How does a protein grip a helical surface where charged side chains, many of them acidic, lie among a few greasy ones? Any charge it buries gives up water and needs a partner in return. That is the problem set for this nanobody by ComR, an HTH-type transcriptional repressor from Pseudovibrio.

Target sequence: MSPSRPRGRPRLFDKDEALNTIQRIFWENGYSATSLDQISAETRINRPSLYATFGSKKDMYIKCLEHFAEMMGKRTEAAILSETDISRGLEKVFMQAMEIYRPKASKSDGGPMGCFVTCTAPSEAGADEEIKEVLKMVLDKIDQTMRETVEAAIKDQKVQPKQTAKITGNLLGCLLNGLSLRARSGTSRDELELTAKAGIEQILA

Starting nanobody: QLQLVESGGGLVQAGGSMRLSCAASRNIAKYAMGWHRQAPGKQRELVAKIRKKVARYADSVKGRFTISRDNTKNTVYLQMNSLKVEDTAVYYCAAYEFFKSDEYWGQGTQVTVSS

In silico complex, binder last:
């Protein structure tokens, strides 16, 4: 039980809805190009209330990165556990990622934006040590998840990749990040999915 | 559950110094650690936060306060120098677990700065 949390009086706004709006703004524009005035206007929450609830602009951004990374991690774990065949599990992970990075939008401007983390955090990492550390943490987590998945499949004699589990896992992580970049540049979802499937096959061969 | 216990608060004269400690019940290496404060009639605010070796401070305390951590002792510190009456507040230690979006909080320690 948490003994004490830093909560003020009840807000006139939904905290989760506000954070989702803030995340979309950062996802579309990046950290540096987003202003507190823009966040205030789009959330309809004044700047003092934003600060009291979420902290500074950097605190807001990091909270958004945390929530995105947690969501992606849970989906990845569930997809891997739902399949006994590693190729099917990894394909499911990658297809779910492509859905987020490049949605089937019926909406004309519902822009796929690649991965929120890998498409917005790197441009800040040169000048901001905290964002740099957060980016590294997320990338390391992706790689570790891939390595563990491959290692388990090797132990179960389901795959015999040419590289070690470590390198094979790293290659899968790099593939995912590369697809994120291509999605952000406008590559079609069909092409991303074909590339993902081919890449998984080649890396595990 | 990670448990956090603050100590080191009390009464201090303006211009003085004080060091707060936060003892954690287990290893803190993977957590970002922070100090928050809540003055009477005000909202709780971040004072300082540290993730690995990178520290960040509220503008009101920059140059006067220093956050540090000793992962071998599972302890986080807040060194407060050049204290002002406006620094009077309950100070809370917090820990943030990134991939689980979990927050852990201490019970707080009172700091009172008298003129």
């Amino acid at each position: 039980m948490s003994p004490s949390r830093p909560r003020g009086r009840p807000r006139l706004f939904d905290k989760d809805e506000a954070l989702n709006t803030i995340q979309r703004i950062f996802w579309e524009n990046g950290y540096s190009a987003t202003s507190l005035d823009q966040i205030s206007a789009e959330t309809r929450i004044n700047r003092p209330s934003l600060y009291a609830t979420f902290g500074s602009k950097k605190d807001m951004y990091i909270k958004c990165l945390e929530h995105f990374a947690e969501m992606m991690g849970k989906r990845t774990e569930a997809a891997i556990l739902s399949e006994t065949d590693i190729s099917r599990g990894l394909e499911k992970v990658f297809m779910q990622a492509m859905e987020i990075y490049r949605p089937k939008a019926s909406k004309s401007d519902g822009g796929p934006m690649g991965c929120f983390v890998t498409c917005t955090a790197p441009s800040e990492a040169g000048a901001d040590e905290e964002i740099k550390e957060v980016l590294k943490m997320v990338l390391d987590k992706i790689d570790q998840t891939m390595r563990e998945t491959v290692e388990a499949a090797i132990k179960d004699q389901k795959v015999q990749p040419k590289q070690t589990a470590k390198i094979t896992g790293n290659l899968l992580g790099c593939l995912l990040n590369g697809l994120s970049l291509r999605a952000r540049s406008g590559t079609s979802r069909d092409e991303l999915e074909l590339t993902a499937k081919a890449g998984i096959e080649q890396i595990l061969a | 559950q990670l448990q956090l216990v603050e100590s080191g608060g009390g009464l201090v004269q303006a211009g003085g110094s004080m060091r707060l400690s936060c003892a954690a019940s287990r290893n803190i290496a993977k957590y970002a650690m922070g100090w928050h404060r809540q003055a009477p009639g005000k909202q709780r605010e971040l004072v300082a936060k540290i993730r690995k070796k990178v520290a960040r401070y509220a503008d009101s305390v920059k140059g006067r306060f220093t956050i540090s951590r000793d992962n071998t002792k599972n302890t986080v510190y807040l060194q407060m120098n050049s204290l002002k009456v406006e620094d009077t507040a309950v100070y809370y230690c917090a820990a943030y677990e990134f991939f689980k979006s979990d927050e852990y909080w201490g019970q707080g320690t009172q700091v009172t700065v008298s003129s």

Numbering runs sequentially along each chain, not by an antibody scheme. Every structure and outcome here is computed, and none has been confirmed by experiment. Each trial makes one substitution in the reference, the best design so far.

Q: Does E103Q, in the binder's CDR3, damage binding?

A: It doesn't; predicted binding is about the same. E103 has no steady partner, and the glutamine only grazes target K63, so removing the charge appears to matter little here. The starting design remains the reference.

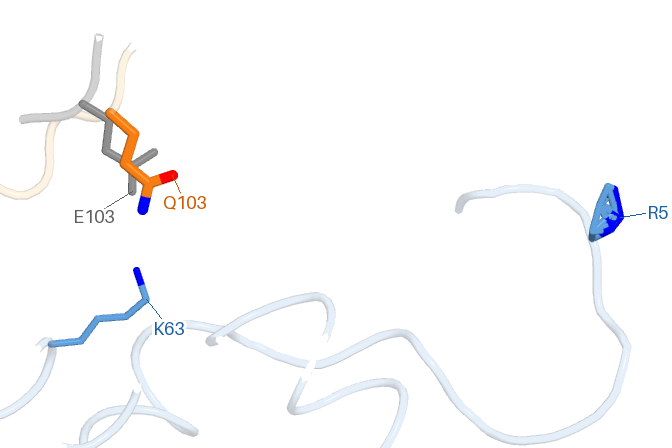
E103Q near target R5 and K63, with the old side chain gray, the new one orange and target residues blue. In every panel, a dashed line is a polar contact in that particular model; some don't hold up in repeat predictions, and the text doesn't count them.

Q: How does the CDR2 variant V54H bind compared with the reference?

A: It is predicted to bind far more weakly. Valine rests against target E129 and E130. With histidine, no reliable pose emerges, so the contacts cannot show why.

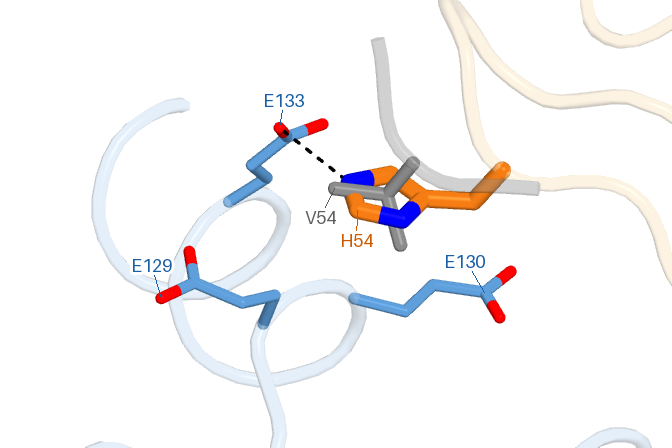
V54H beside target E129, E130 and E133.

Q: Should V54N be considered a downgrade?

A: Yes, a predicted downgrade. Asparagine still lies against target E130 and adds a hydrogen bond to E133, but it leaves E129, and binder R51 loses its salt bridge to target E66. The new bond apparently cannot replace the fit of a compact, nonpolar valine.

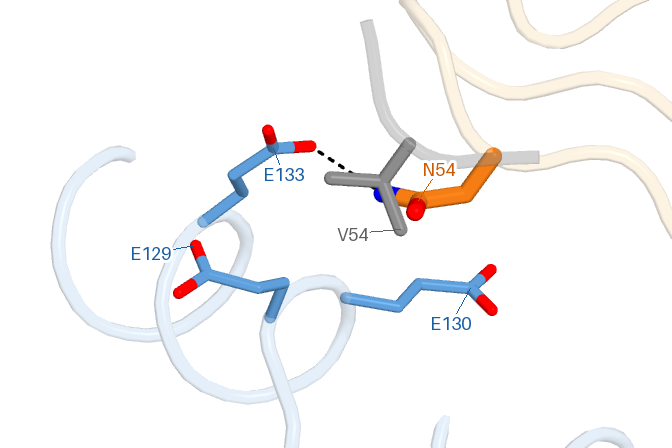
V54N beside target E129, E130 and E133.

Q: Is Y96R, in CDR3, expected to enhance or reduce affinity?

A: It is expected to enhance it. Tyrosine has no consistent contact, whereas arginine forms a salt bridge with target E66. Binder F99 also settles against E66, and binder K100 pairs with target E70, suggesting that the added charge helps seat the loop on this acidic stretch. Y96R joins the reference.

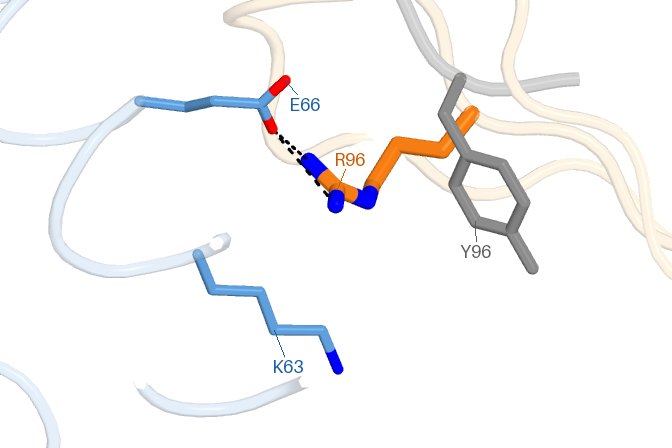
Y96R with target K63 and E66.

Q: Is S101M, also in CDR3, harmful or helpful to the complex?

A: Helpful, by prediction. Serine has no steady contact in the current reference, while the longer methionine reaches target K63 and H67. Binder R96 gains packing against target K63, as does binder F99 against target E70. The broader contact plausibly explains the gain, and S101M is carried forward.

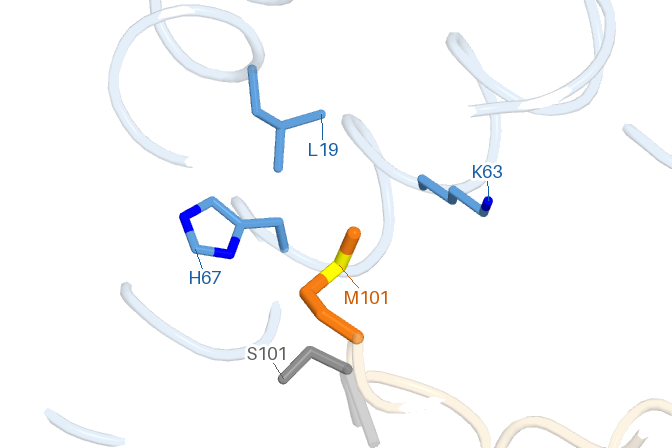
S101M with target L19, K63 and H67.

Q: Is the CDR3 variant F99A predicted to bind more strongly?

A: No, it is predicted to bind far more weakly. The phenylalanine spans two helical stretches of the target, touching E66, A69 and E70 on one and M137, V138 and K141 on the other. Alanine keeps only E66 and E70, and binder K100 loses its salt bridge. A backbone hydrogen bond to E66 and some shifted packing nearby seem poor compensation for the ring.

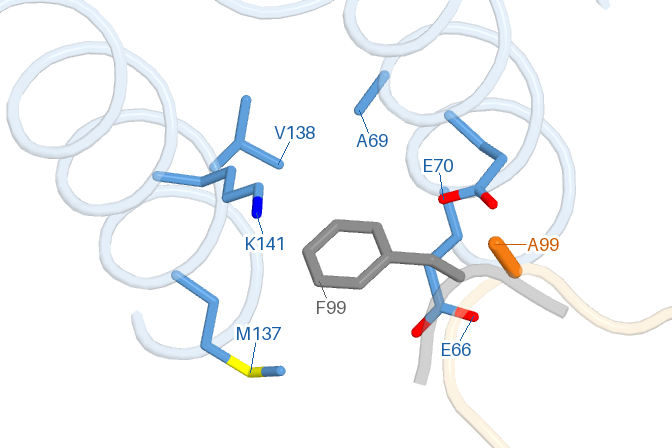
F99A among target E66, A69, E70, M137, V138 and K141.

Q: Does R96Y, which restores the starting tyrosine, damage binding?

A: It does; predicted binding suffers. The salt bridge to target E66 and the packing against K63 both disappear. Binder F99 and M101 also lose contact with target E70 and K63, respectively, which supports the idea that arginine steadies its neighbors.

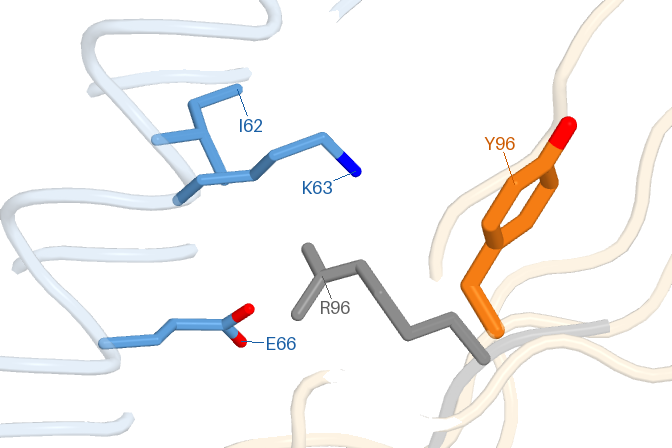
R96Y with target I62, K63 and E66.

Q: How does F99K bind compared with the reference?

A: Far more weakly, the prediction says, and the binder can no longer be placed with confidence. Despite the nearby glutamates, a flexible, charged chain is probably a poor substitute for a ring against target A69, M137 and V138.

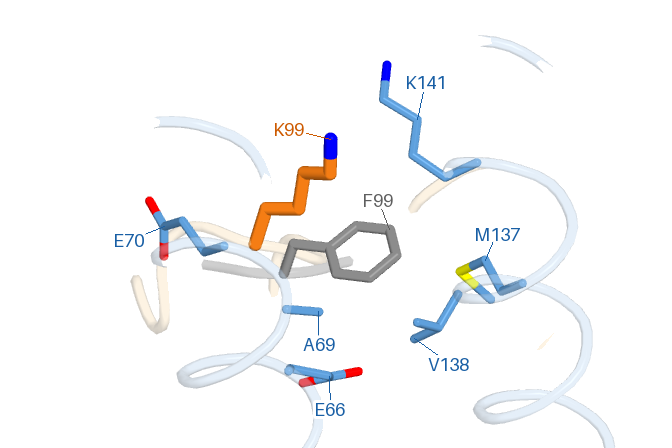
F99K among target E66, A69, E70, M137, V138 and K141.

Q: Should R51G, in CDR2, count as a downgrade?

A: No, it is a predicted upgrade. Arginine pairs with target E66 and lies against E133 and V134, while glycine merely brushes E133. In exchange, binder K49 gains a salt bridge to target E130, and binder K52 and K53 gain backbone hydrogen bonds to target E133. Less bulk, or more backbone freedom, may let the loop settle closer. R51G enters the reference.

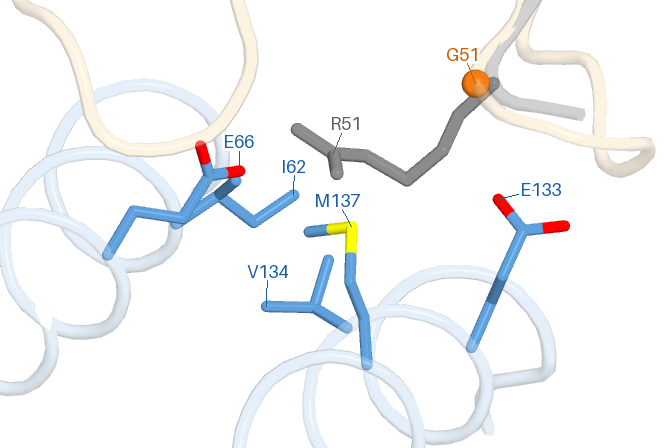
R51G with target I62, E66, E133, V134 and M137.

Q: Is K52H, in CDR2, expected to raise or lower affinity?

A: It is expected to do neither. Histidine keeps both the backbone hydrogen bond to target E133 and the packing against M137, and neither contact seems to need lysine's charge. The reference keeps K52.

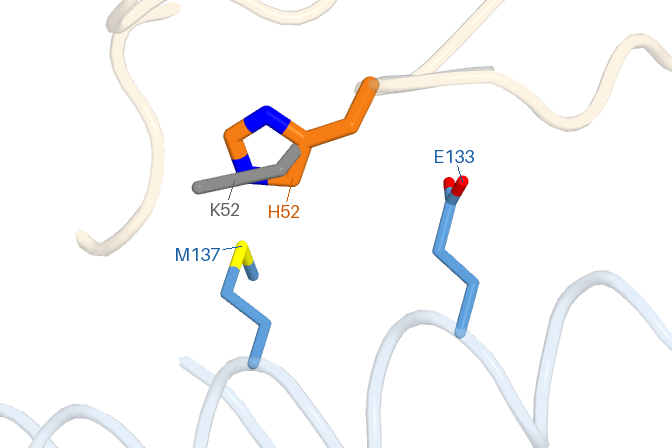
K52H beside target E133 and M137.

Q: Is the neighboring K53R harmful or helpful?

A: Neither; it is modelled as roughly neutral. Both residues make a backbone hydrogen bond to target E133, which likely makes the choice between these positive side chains unimportant. K53 stays.

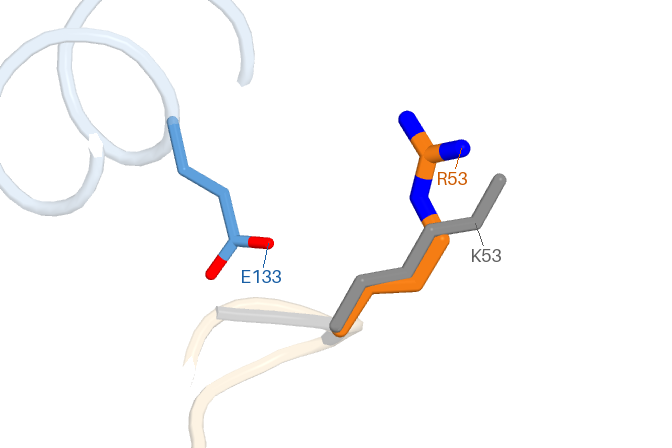
K53R beside target E133.

Q: Is the CDR2 variant K49Y predicted to bind more strongly?

A: No, its predicted binding is much weaker. Lysine forms salt bridges with target D59 and E130, while tyrosine only leans on E130. A neutral ring apparently cannot stand in for a positive charge between these carboxylates.

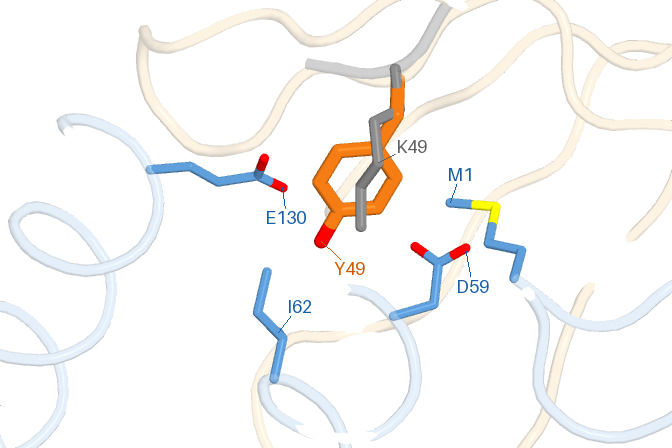
K49Y with target M1, D59, I62 and E130.

Q: Does V54Y damage binding?

A: It does; computed binding weakens. Tyrosine retains the backbone hydrogen bond to target E133 and the contact with E129, but loses valine's packing against E130 and E133. As with histidine and asparagine, the likely problem is a poorer fit to a spot that suits a small, branched side chain.

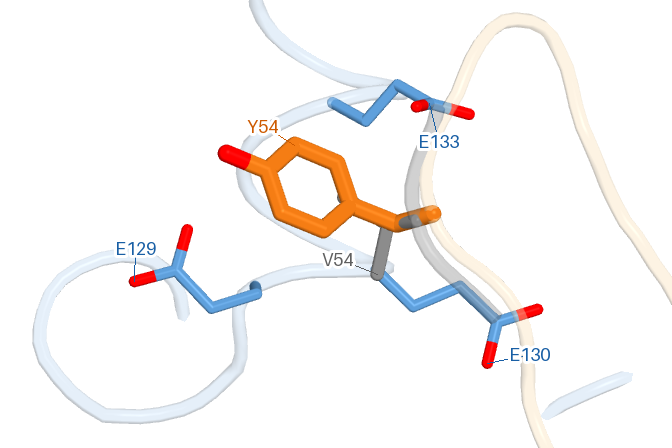
V54Y beside target E129, E130 and E133.

Q: How does F99R compare with the reference?

A: It is predicted to bind far more weakly, with no trustworthy pose to inspect. Taken with alanine and lysine, arginine suggests that the patch around target M137 and V138 needs hydrophobic bulk.

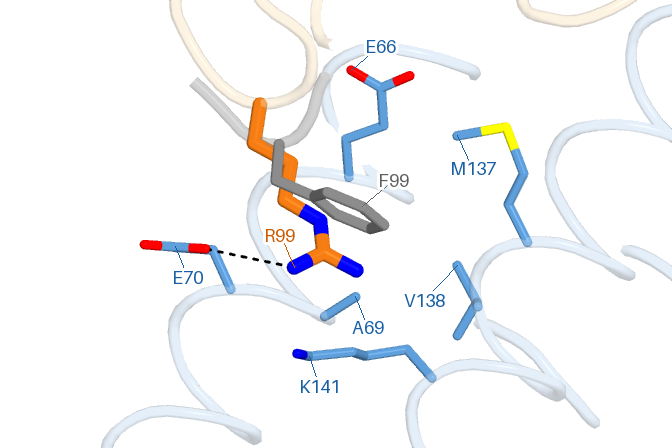
F99R among target E66, A69, E70, M137, V138 and K141.

Q: Is E103D a downgrade from the reference?

A: No, the prediction is essentially a lateral move. In this reference, binder E103 forms a salt bridge with target K63, which the shorter aspartate hardly reaches. That pairing seems to contribute little, and E103 stays.

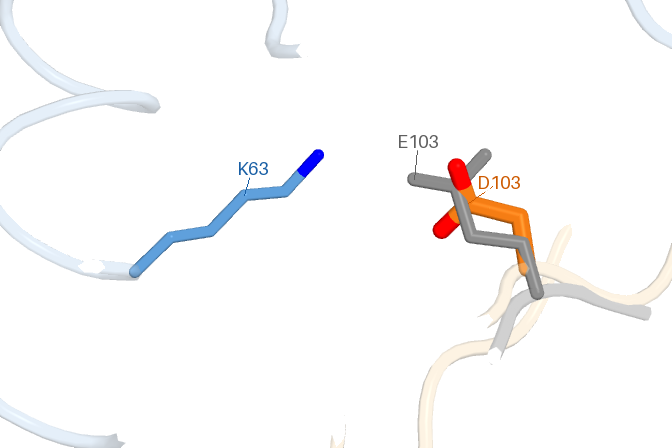
E103D beside target K63.

Q: Is E97N, in CDR3, expected to enhance or reduce affinity?

A: It is expected to reduce it sharply. Glutamate only skims target E66 and asparagine has no steady partner, so direct contacts do not explain the drop. Elsewhere, binder F99 loses its packing and backbone hydrogen bond with E66, and framework L46 loses its backbone hydrogen bond to target Y51. E97 may help hold CDR3 in shape.

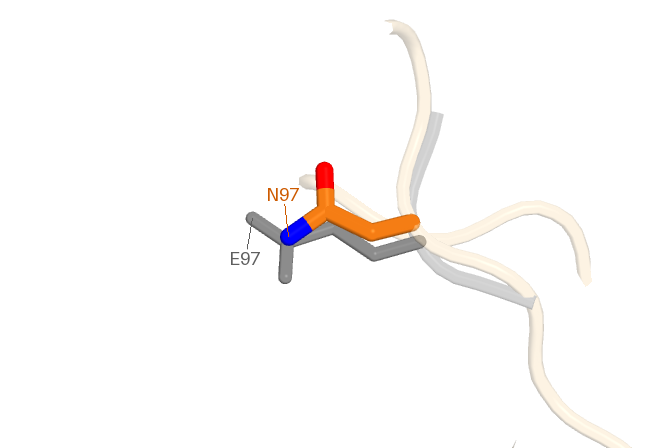
E97N, with no target residue close enough to be drawn.

Q: Is G51P harmful or helpful to the complex?

A: Very harmful, by prediction. Glycine grazes target E133, and proline grazes both E130 and E133, while the packing of binder K52 shifts from target M137 to E133. These changes look small for so large a loss, though proline's rigid backbone may distort CDR2.

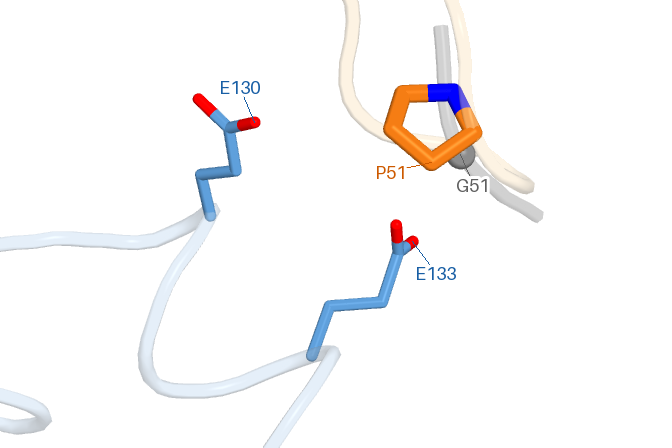
G51P beside target E130 and E133.

The best design overall carries R51G, Y96R and S101M. It ranks far above the start in predicted binding, and its interface is modelled with confidence.

Final nanobody: QLQLVESGGGLVQAGGSMRLSCAASRNIAKYAMGWHRQAPGKQRELVAKIGKKVARYADSVKGRFTISRDNTKNTVYLQMNSLKVEDTAVYYCAAREFFKMDEYWGQGTQVTVSS

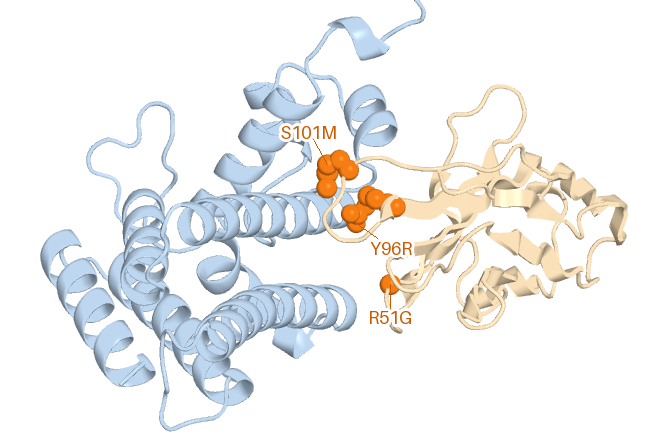
The final complex, with the target pale blue, the binder pale orange and side chains that differ from the start as orange spheres.

For this target, the predictions favor a hydrophobic anchor flanked by well-placed positive charges. Binder F99 supplies the anchor against target A69, M137 and V138, and binder M101 extends the packing to target L19 and K63. Among the charges, binder R96 pairs with target E66, and binder K49 with target D59 and E130. Binder R56 and K100 also form salt bridges, though no trial tests them.

In CDR2, the predictions favor glycine at 51 and a compact valine at 54, with backbone hydrogen bonds tying the loop to target E133. Binder positions 52, 53 and 103 tolerate the substitutions tried. The changes to avoid are a small or positive residue at 99, tyrosine at 49 or 96, arginine or proline at 51, and a larger or more polar residue at 54. Binder E97 is also best kept, even though it scarcely meets the target.